The target was an NTF2 fold domain-containing protein from Mucilaginibacter.

Target sequence: MPANEVKAYVTAGLNGQKQYPRKYPVSPIKITDEKSFVKAAEAALFPVYGEKKIKAERPYTVGNADCYWLMTGHLWSDLGGVFYIMINAKTGQVIYLTHGK

Starting nanobody, numbered sequentially along the chain: DVQLVESGGGLVQAGGSLRLSCAASGFTSPTLQSYWGRQAPGKGREWVSGISFNSRVIAYASSVKGRFTISRDNAKNTLYLQMNNLKPEDTALYYCVKLVLEFNPDTGEYELVLYWGQGTQVTVSS

All structures and binding outcomes here were computed, and none was checked by experiment.

## Candidate 1

Thr31Leu+Phe53Leu+Leu114Val changed a residue in each binding loop. On the target, Thr31 (CDR1) made a backbone hydrogen bond to Tyr9, Phe53 (CDR2) lay against Glu5, Tyr9 and Thr61, and Leu114 (CDR3) touched Asp78. The candidate was predicted to bind worse, so the starting sequence remained the working design. No reliable pose emerged, leaving the cause uncertain.

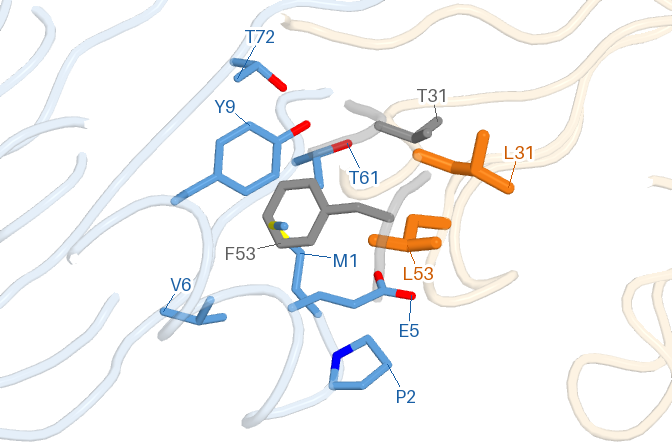
Phe53Leu and Thr31Leu near target Glu5, Tyr9 and Thr61, with old side chains gray, new ones orange and target residues blue. Dashes in these pictures mark polar contacts in a single prediction; only those that persist from model to model count as bonds in the text.

## Candidate 2

Thr31Val+Gln33Glu+Pro105Ser altered residues that hydrogen-bonded to the target: Thr31 to Tyr9, Gln33 (CDR1) to the Leu75 backbone, and Pro105 (CDR3), through its own backbone, to Tyr20. The set was predicted to weaken binding and gave no dependable pose. Glutamate lacks glutamine's amide donor, which may have contributed.

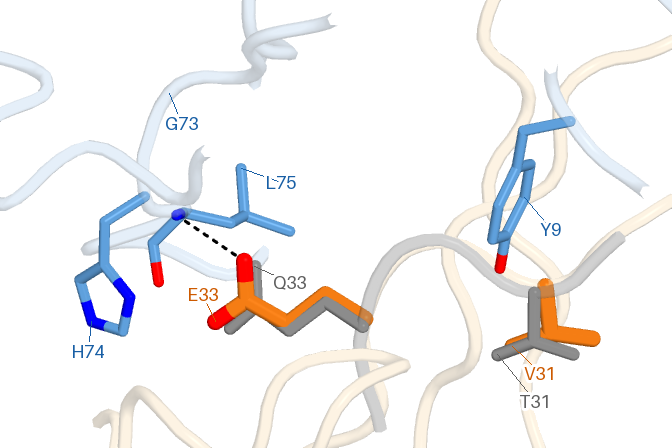
Gln33Glu and Thr31Val beside target Tyr9, His74 and Leu75.

## Candidate 3

In Arg56Asn+Tyr110Trp, Arg56 (CDR2) had formed a salt bridge with target Glu34, while Tyr110 (CDR3) touched target Ala12, Gly16 and Tyr96 and hydrogen-bonded to Ala12 and Tyr96. The prediction was essentially unchanged, and the working design stayed. Trp110 kept the packing without the hydrogen bonds, and Asn56 found no lasting partner. Those polar contacts were apparently dispensable, or offset by new ones from binder Gln33 and Tyr35.

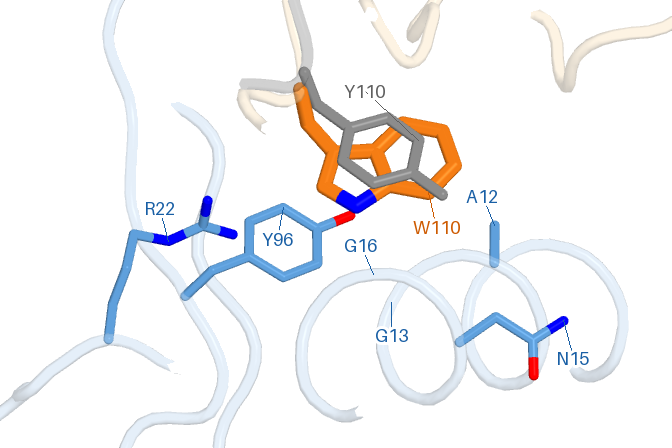
Tyr110Trp among target Ala12, Gly16 and Tyr96.

## Candidate 4

Leu32Trp+Val57Leu+Leu101Glu replaced Leu32 (CDR1), which touched target Tyr9; Val57 (CDR2), against target Pro59 and His74; and Leu101 (CDR3), against target Tyr84. It came out behind in the prediction, with no trustworthy placement. Added bulk or a charge beside an aromatic surface could have been responsible.

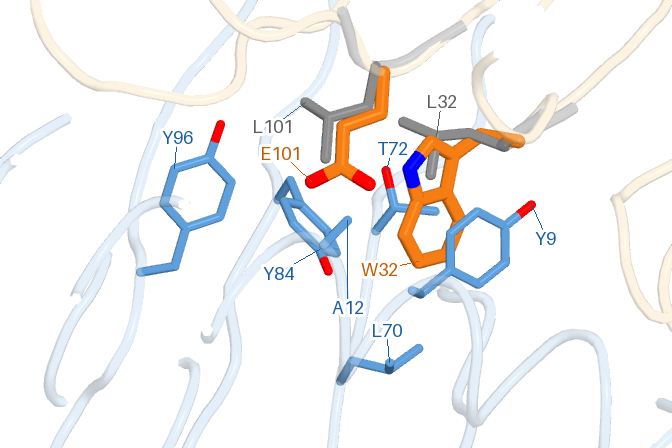
Leu32Trp and Leu101Glu near target Tyr9, Thr72 and Tyr84.

## Candidate 5

Leu99Trp+Phe103Leu+Leu114Met lay wholly in CDR3, where Leu99 met target Leu75, Phe103 met target Gln19 and Tyr20, and Leu114 met target Asp78. Binding was predicted to weaken, and the pose was unresolved. All the replacements were hydrophobic, so shape may have mattered more than polarity.

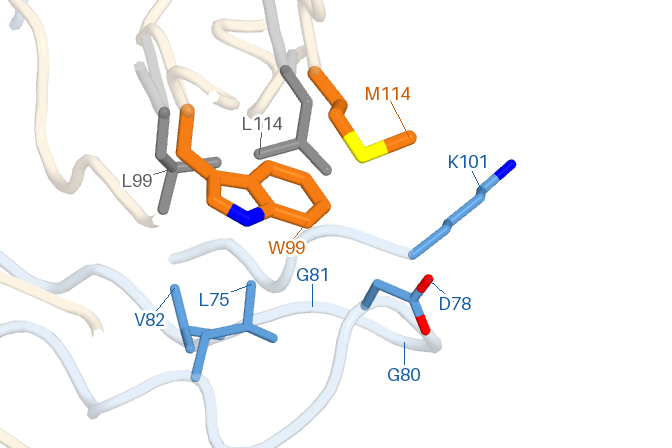
Leu99Trp and Leu114Met near target Leu75, Asp78 and Val82.

## Candidate 6

Leu99Ile+Leu101Tyr+Tyr110Arg changed the CDR3 residues facing target Leu75, Tyr84 and the Ala12–Gly16 helix surface, respectively. This candidate was predicted to bind worse and could not be placed with confidence. Arginine plausibly suited the largely nonpolar site at 110 poorly, although its effect was not isolated.

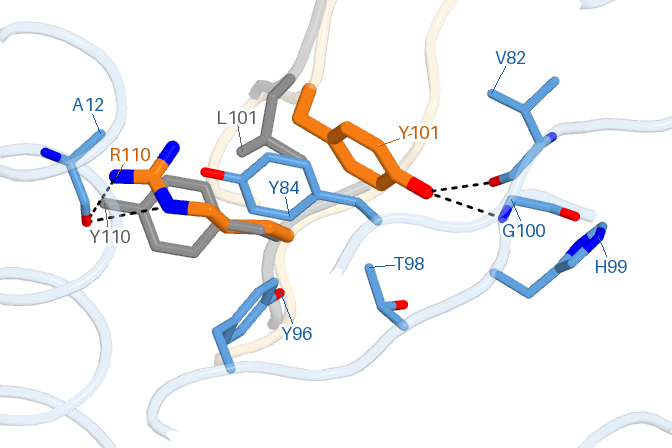
Tyr110Arg and Leu101Tyr near target Ala12, Tyr84 and Tyr96.

## Candidate 7

Pro30Ala+Arg56Lys replaced Pro30 (CDR1), which rested on target Ala8 and Tyr9, and Arg56, the partner of target Glu34. Predicted binding stayed about level, and neither substitution was kept. Ala30 touched Tyr9 and made a backbone hydrogen bond to it, while Lys56 held no consistent contact. As in candidate 3, the salt bridge seemed expendable.

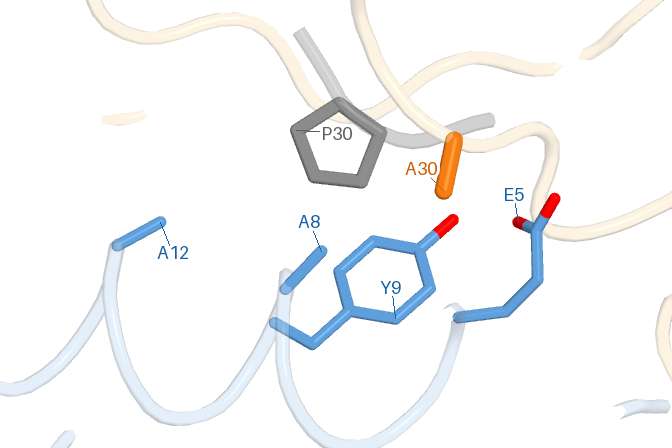
Pro30Ala beside target Ala8 and Tyr9.

## Candidate 8

Phe53Trp+Glu109Arg enlarged the ring lying on target Glu5, Tyr9 and Thr61, and reversed the charge of a CDR3 residue that only grazed target Arg22 and Tyr96. The pair was predicted to strengthen binding and became the working design.

Trp53 spread across target Met1, Val6, Tyr9, Thr61 and Gly63. Arg109 hydrogen-bonded to target Thr98 but sat against the like-charged Arg22, to which binder Gly108 lost its backbone hydrogen bond. Broader ring packing or the Thr98 bond may have outweighed those costs.

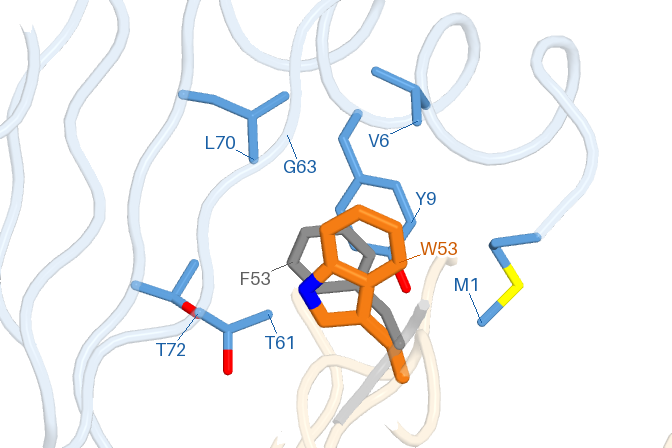
Phe53Trp among target Met1, Val6, Tyr9, Thr61 and Gly63.

## Candidate 9

Pro30Phe+Tyr35His+Arg109Trp changed Pro30, on target Ala8 and Tyr9; Tyr35 (CDR1), which touched target Asp78 and hydrogen-bonded to its backbone; and Arg109, by target Arg22 and Thr98. It came out far behind in the prediction, without a credible pose. The shorter histidine might have missed Asp78, or tryptophan might have fitted badly.

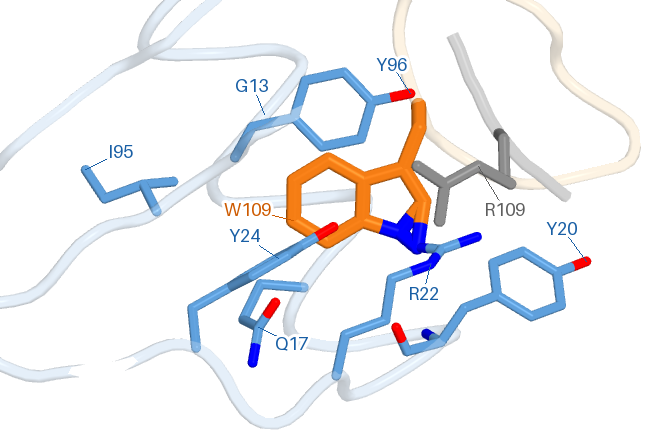
Arg109Trp near target Tyr20, Arg22 and Tyr96.

## Candidate 10

Pro30Phe+Gly108Ala enlarged Pro30, on target Ala8 and Tyr9, and Gly108 (CDR3), which brushed target Gly16, Gln19 and Tyr20. The prediction hardly moved, so the working design stood. Phe30 additionally reached target Ala12, and Ala108 touched Tyr20. Phenylalanine was evidently tolerated at 30, which cast suspicion on the other substitutions in candidate 9.

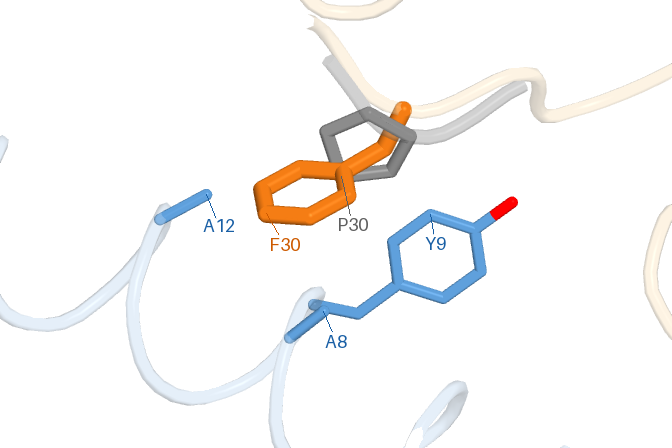
Pro30Phe beside target Ala8, Tyr9 and Ala12.

## Candidate 11

Gln33Thr+Trp53Phe shortened Gln33, which touched and hydrogen-bonded to target His74 and Leu75, and reverted Trp53, on the patch around target Val6 and Thr61. The candidate was predicted to bind much worse, and no reliable pose was found. Phe53 had supported a pose in the starting design, so threonine's short reach probably contributed.

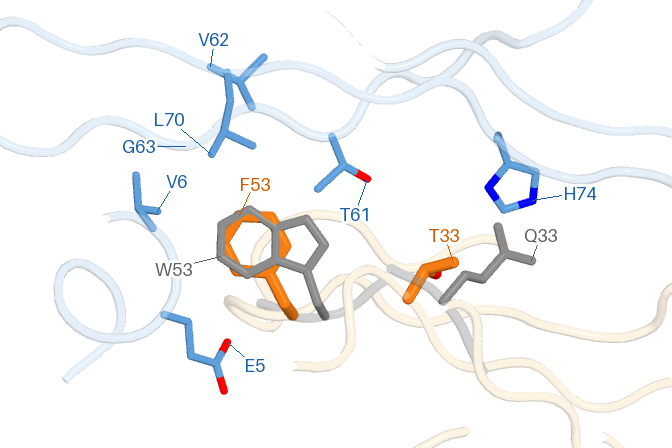
Trp53Phe and Gln33Thr near target Val6, Thr61 and His74.

## Candidate 12

Pro30Phe+Tyr110Phe+Leu112Thr changed Pro30, on target Ala8 and Tyr9; Tyr110, on target Ala12, Asn15 and Gly16 with a backbone hydrogen bond to Tyr96; and Leu112 (CDR3), on target Val82 and Gly100. The combination came out far ahead in the prediction and became the working design.

The pose shifted. Phe110 kept the backbone bond and settled among target Tyr9, Ala12, Gly13, Tyr84 and Tyr96, a site plausibly easier to enter without a hydroxyl to bury. Thr112 hydrogen-bonded to the backbone of target Val82 and Gly100, which a leucine side chain cannot do. Phe30 covered target Met1, Pro2, Glu5 and Tyr9, and binder Tyr35 now hydrogen-bonded to the Asp78 side chain. Since Phe30 had brought no gain in candidate 10, the CDR3 substitutions probably mattered, though their shares were unknown.

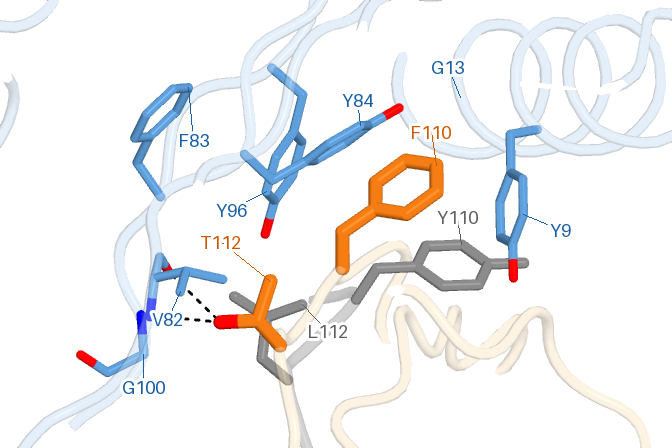
Tyr110Phe and Leu112Thr among target Tyr9, Val82, Tyr84, Tyr96 and Gly100.

## Candidate 13

Gln33Gly+Gly108Tyr removed the side chain that met target His74 and Leu75, and added a ring to the glycine whose backbone again bonded to target Arg22. The pair was predicted to weaken binding. Tyr108 kept that bond and touched target Gly16, Gln19 and Tyr20, but Gly33 scarcely reached His74. Binder Tyr35 and framework Arg45 also lost their polar links to target Asp78, suggesting that the grip on this loop had loosened.

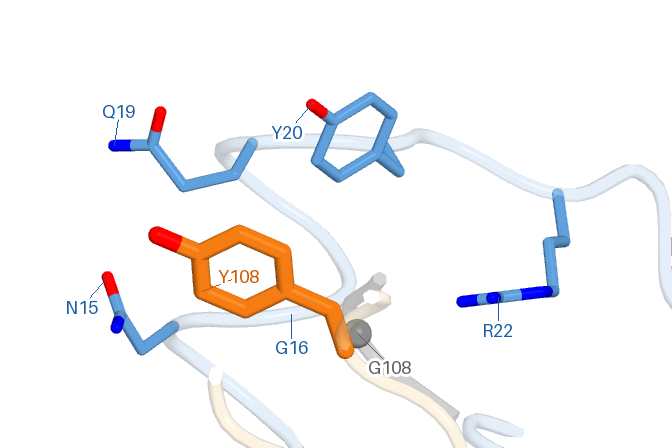
Gly108Tyr beside target Gly16, Gln19, Tyr20 and Arg22.

## Candidate 14

Leu99Tyr+Leu101Phe+Phe103Met altered CDR3 where Leu99 touched target Val82, Leu101 touched target Tyr9 and Tyr84, and Phe103 covered target Ala12 and Gly16. Predicted binding was much worse. Tyr99 gained contacts, including a hydrogen bond to the Val82 backbone, but Phe101 lost leucine's backbone bond to Tyr9, and Met103 only skimmed Gly16. A flat ring at 103 probably suited the small helix residues better than a flexible chain did.

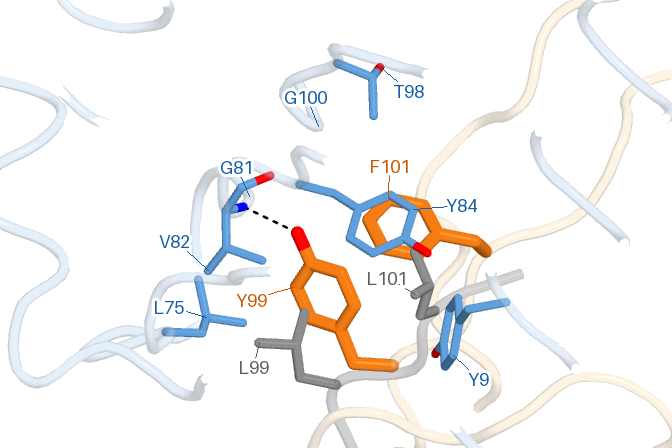
Leu101Phe and Leu99Tyr near target Tyr9, Leu75, Val82 and Tyr84.

## Candidate 15

Trp53Phe+Arg109Glu+Thr112Leu restored starting residues. Trp53 now lay on target Met1 and Pro2, Arg109 was near target Arg22, and Thr112 bonded to the backbone of target Val82 and Gly100. The reversions were predicted to weaken binding greatly.

Phe53 touched target Met1 and Thr61, and Glu109 formed a salt bridge with Arg22. Leu112, however, lost threonine's hydrogen bonds, and binder Tyr35 and framework Trp47 lost contacts at target Asp78. These losses likely outweighed the favorable charge pairing.

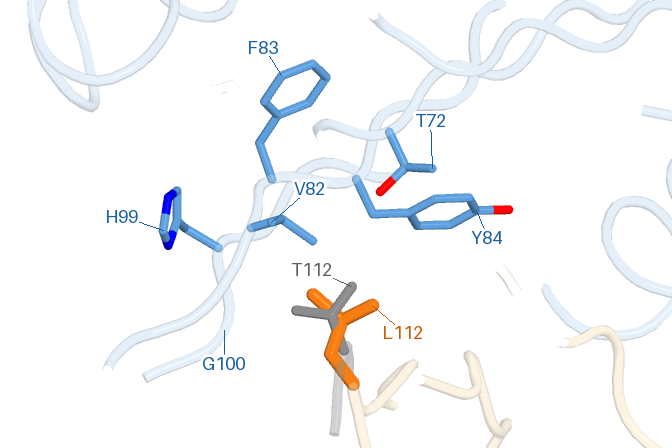
Thr112Leu beside target Val82, Phe83 and Gly100.

## Candidate 16

Ala59Pro+Phe110Val+Leu114Val changed Ala59 (CDR2), on target Trp76; Phe110, between the target's helix and Tyr84 and Tyr96; and Leu114, on target Leu75. The candidate fell far behind in the prediction. Val114 kept its contact, but Pro59 made no stable one. Val110 still met the tyrosines while losing Ala12 and Gly13, so it was probably too small to fill the site.

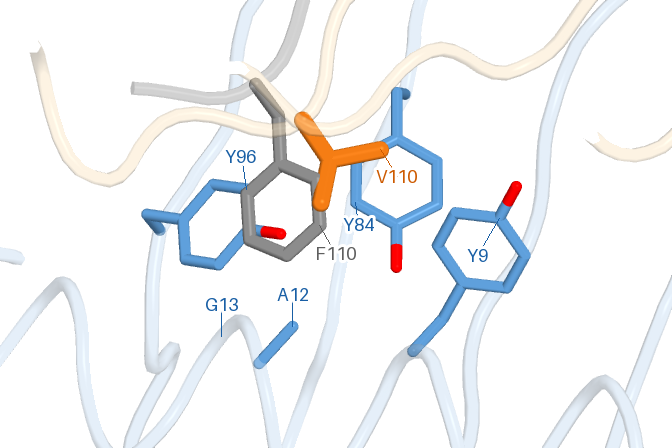
Phe110Val among target Tyr9, Ala12, Gly13, Tyr84 and Tyr96.

## Candidate 17

Leu101Ile+Gly108Leu+Arg109Tyr replaced Leu101, against target Tyr9 and Tyr84; Gly108, backbone-bonded to target Arg22; and Arg109, close to that same arginine. It was predicted to bind far worse. Tyr109 hydrogen-bonded to Arg22, and Leu108 touched target Gln19 and Tyr20 but lost the backbone bond. Ile101 lost Tyr84 and its backbone bond to Tyr9, while binder Phe103, Asp106 and Phe110 also shed contacts, suggesting that CDR3 had been displaced.

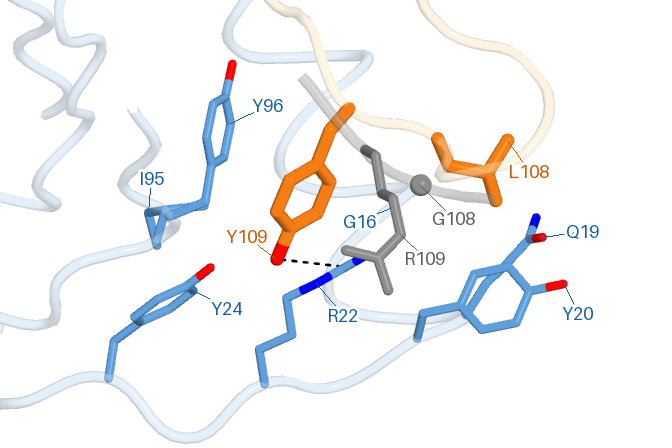
Arg109Tyr and Gly108Leu near target Gln19, Tyr20, Arg22 and Tyr96.

## The resulting design

Candidate 12 was the best overall. It carried Pro30Phe+Phe53Trp+Glu109Arg+Tyr110Phe+Leu112Thr, had a confidently modelled interface and was predicted to bind far better than the start.

Final sequence: DVQLVESGGGLVQAGGSLRLSCAASGFTSFTLQSYWGRQAPGKGREWVSGISWNSRVIAYASSVKGRFTISRDNAKNTLYLQMNNLKPEDTALYYCVKLVLEFNPDTGRFETVLYWGQGTQVTVSS

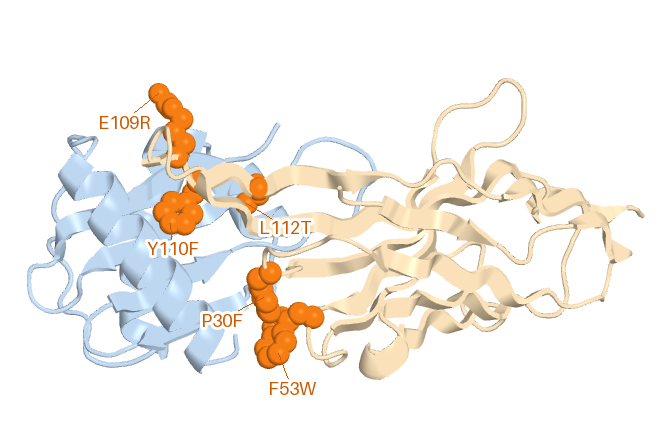
The whole final complex, with the target pale blue, the binder pale orange and side chains differing from the start as orange spheres.

## What the target wanted

The predictions favored a CDR3 fitted closely to the target's helix and neighboring strands. That meant phenylalanine at binder 110 among target Tyr9, Ala12, Tyr84 and Tyr96, leucine at 101 against Tyr9 and Tyr84, and a ring at 103 over Ala12 and Gly16. At 112 they favored a small hydroxyl-bearing threonine that could bond to the target backbone at Val82 and Gly100.

Large aromatics at binder 30 and 53 covered the target's N-terminus. Binder Gln33, Tyr35, Arg45 and Trp47 held the target's His74–Asp78 loop with packing and polar bonds, which several weaker candidates disturbed.

The predictions argued against shortening Gln33, shrinking Phe110, replacing Leu101 or Phe103, and returning 112 to leucine. Salt bridges from binder 56 or 109 brought no evident advantage, and extra contacts at 99 or 108 did not offset losses elsewhere. Because every candidate combined substitutions, these preferences remained inferences about individual positions.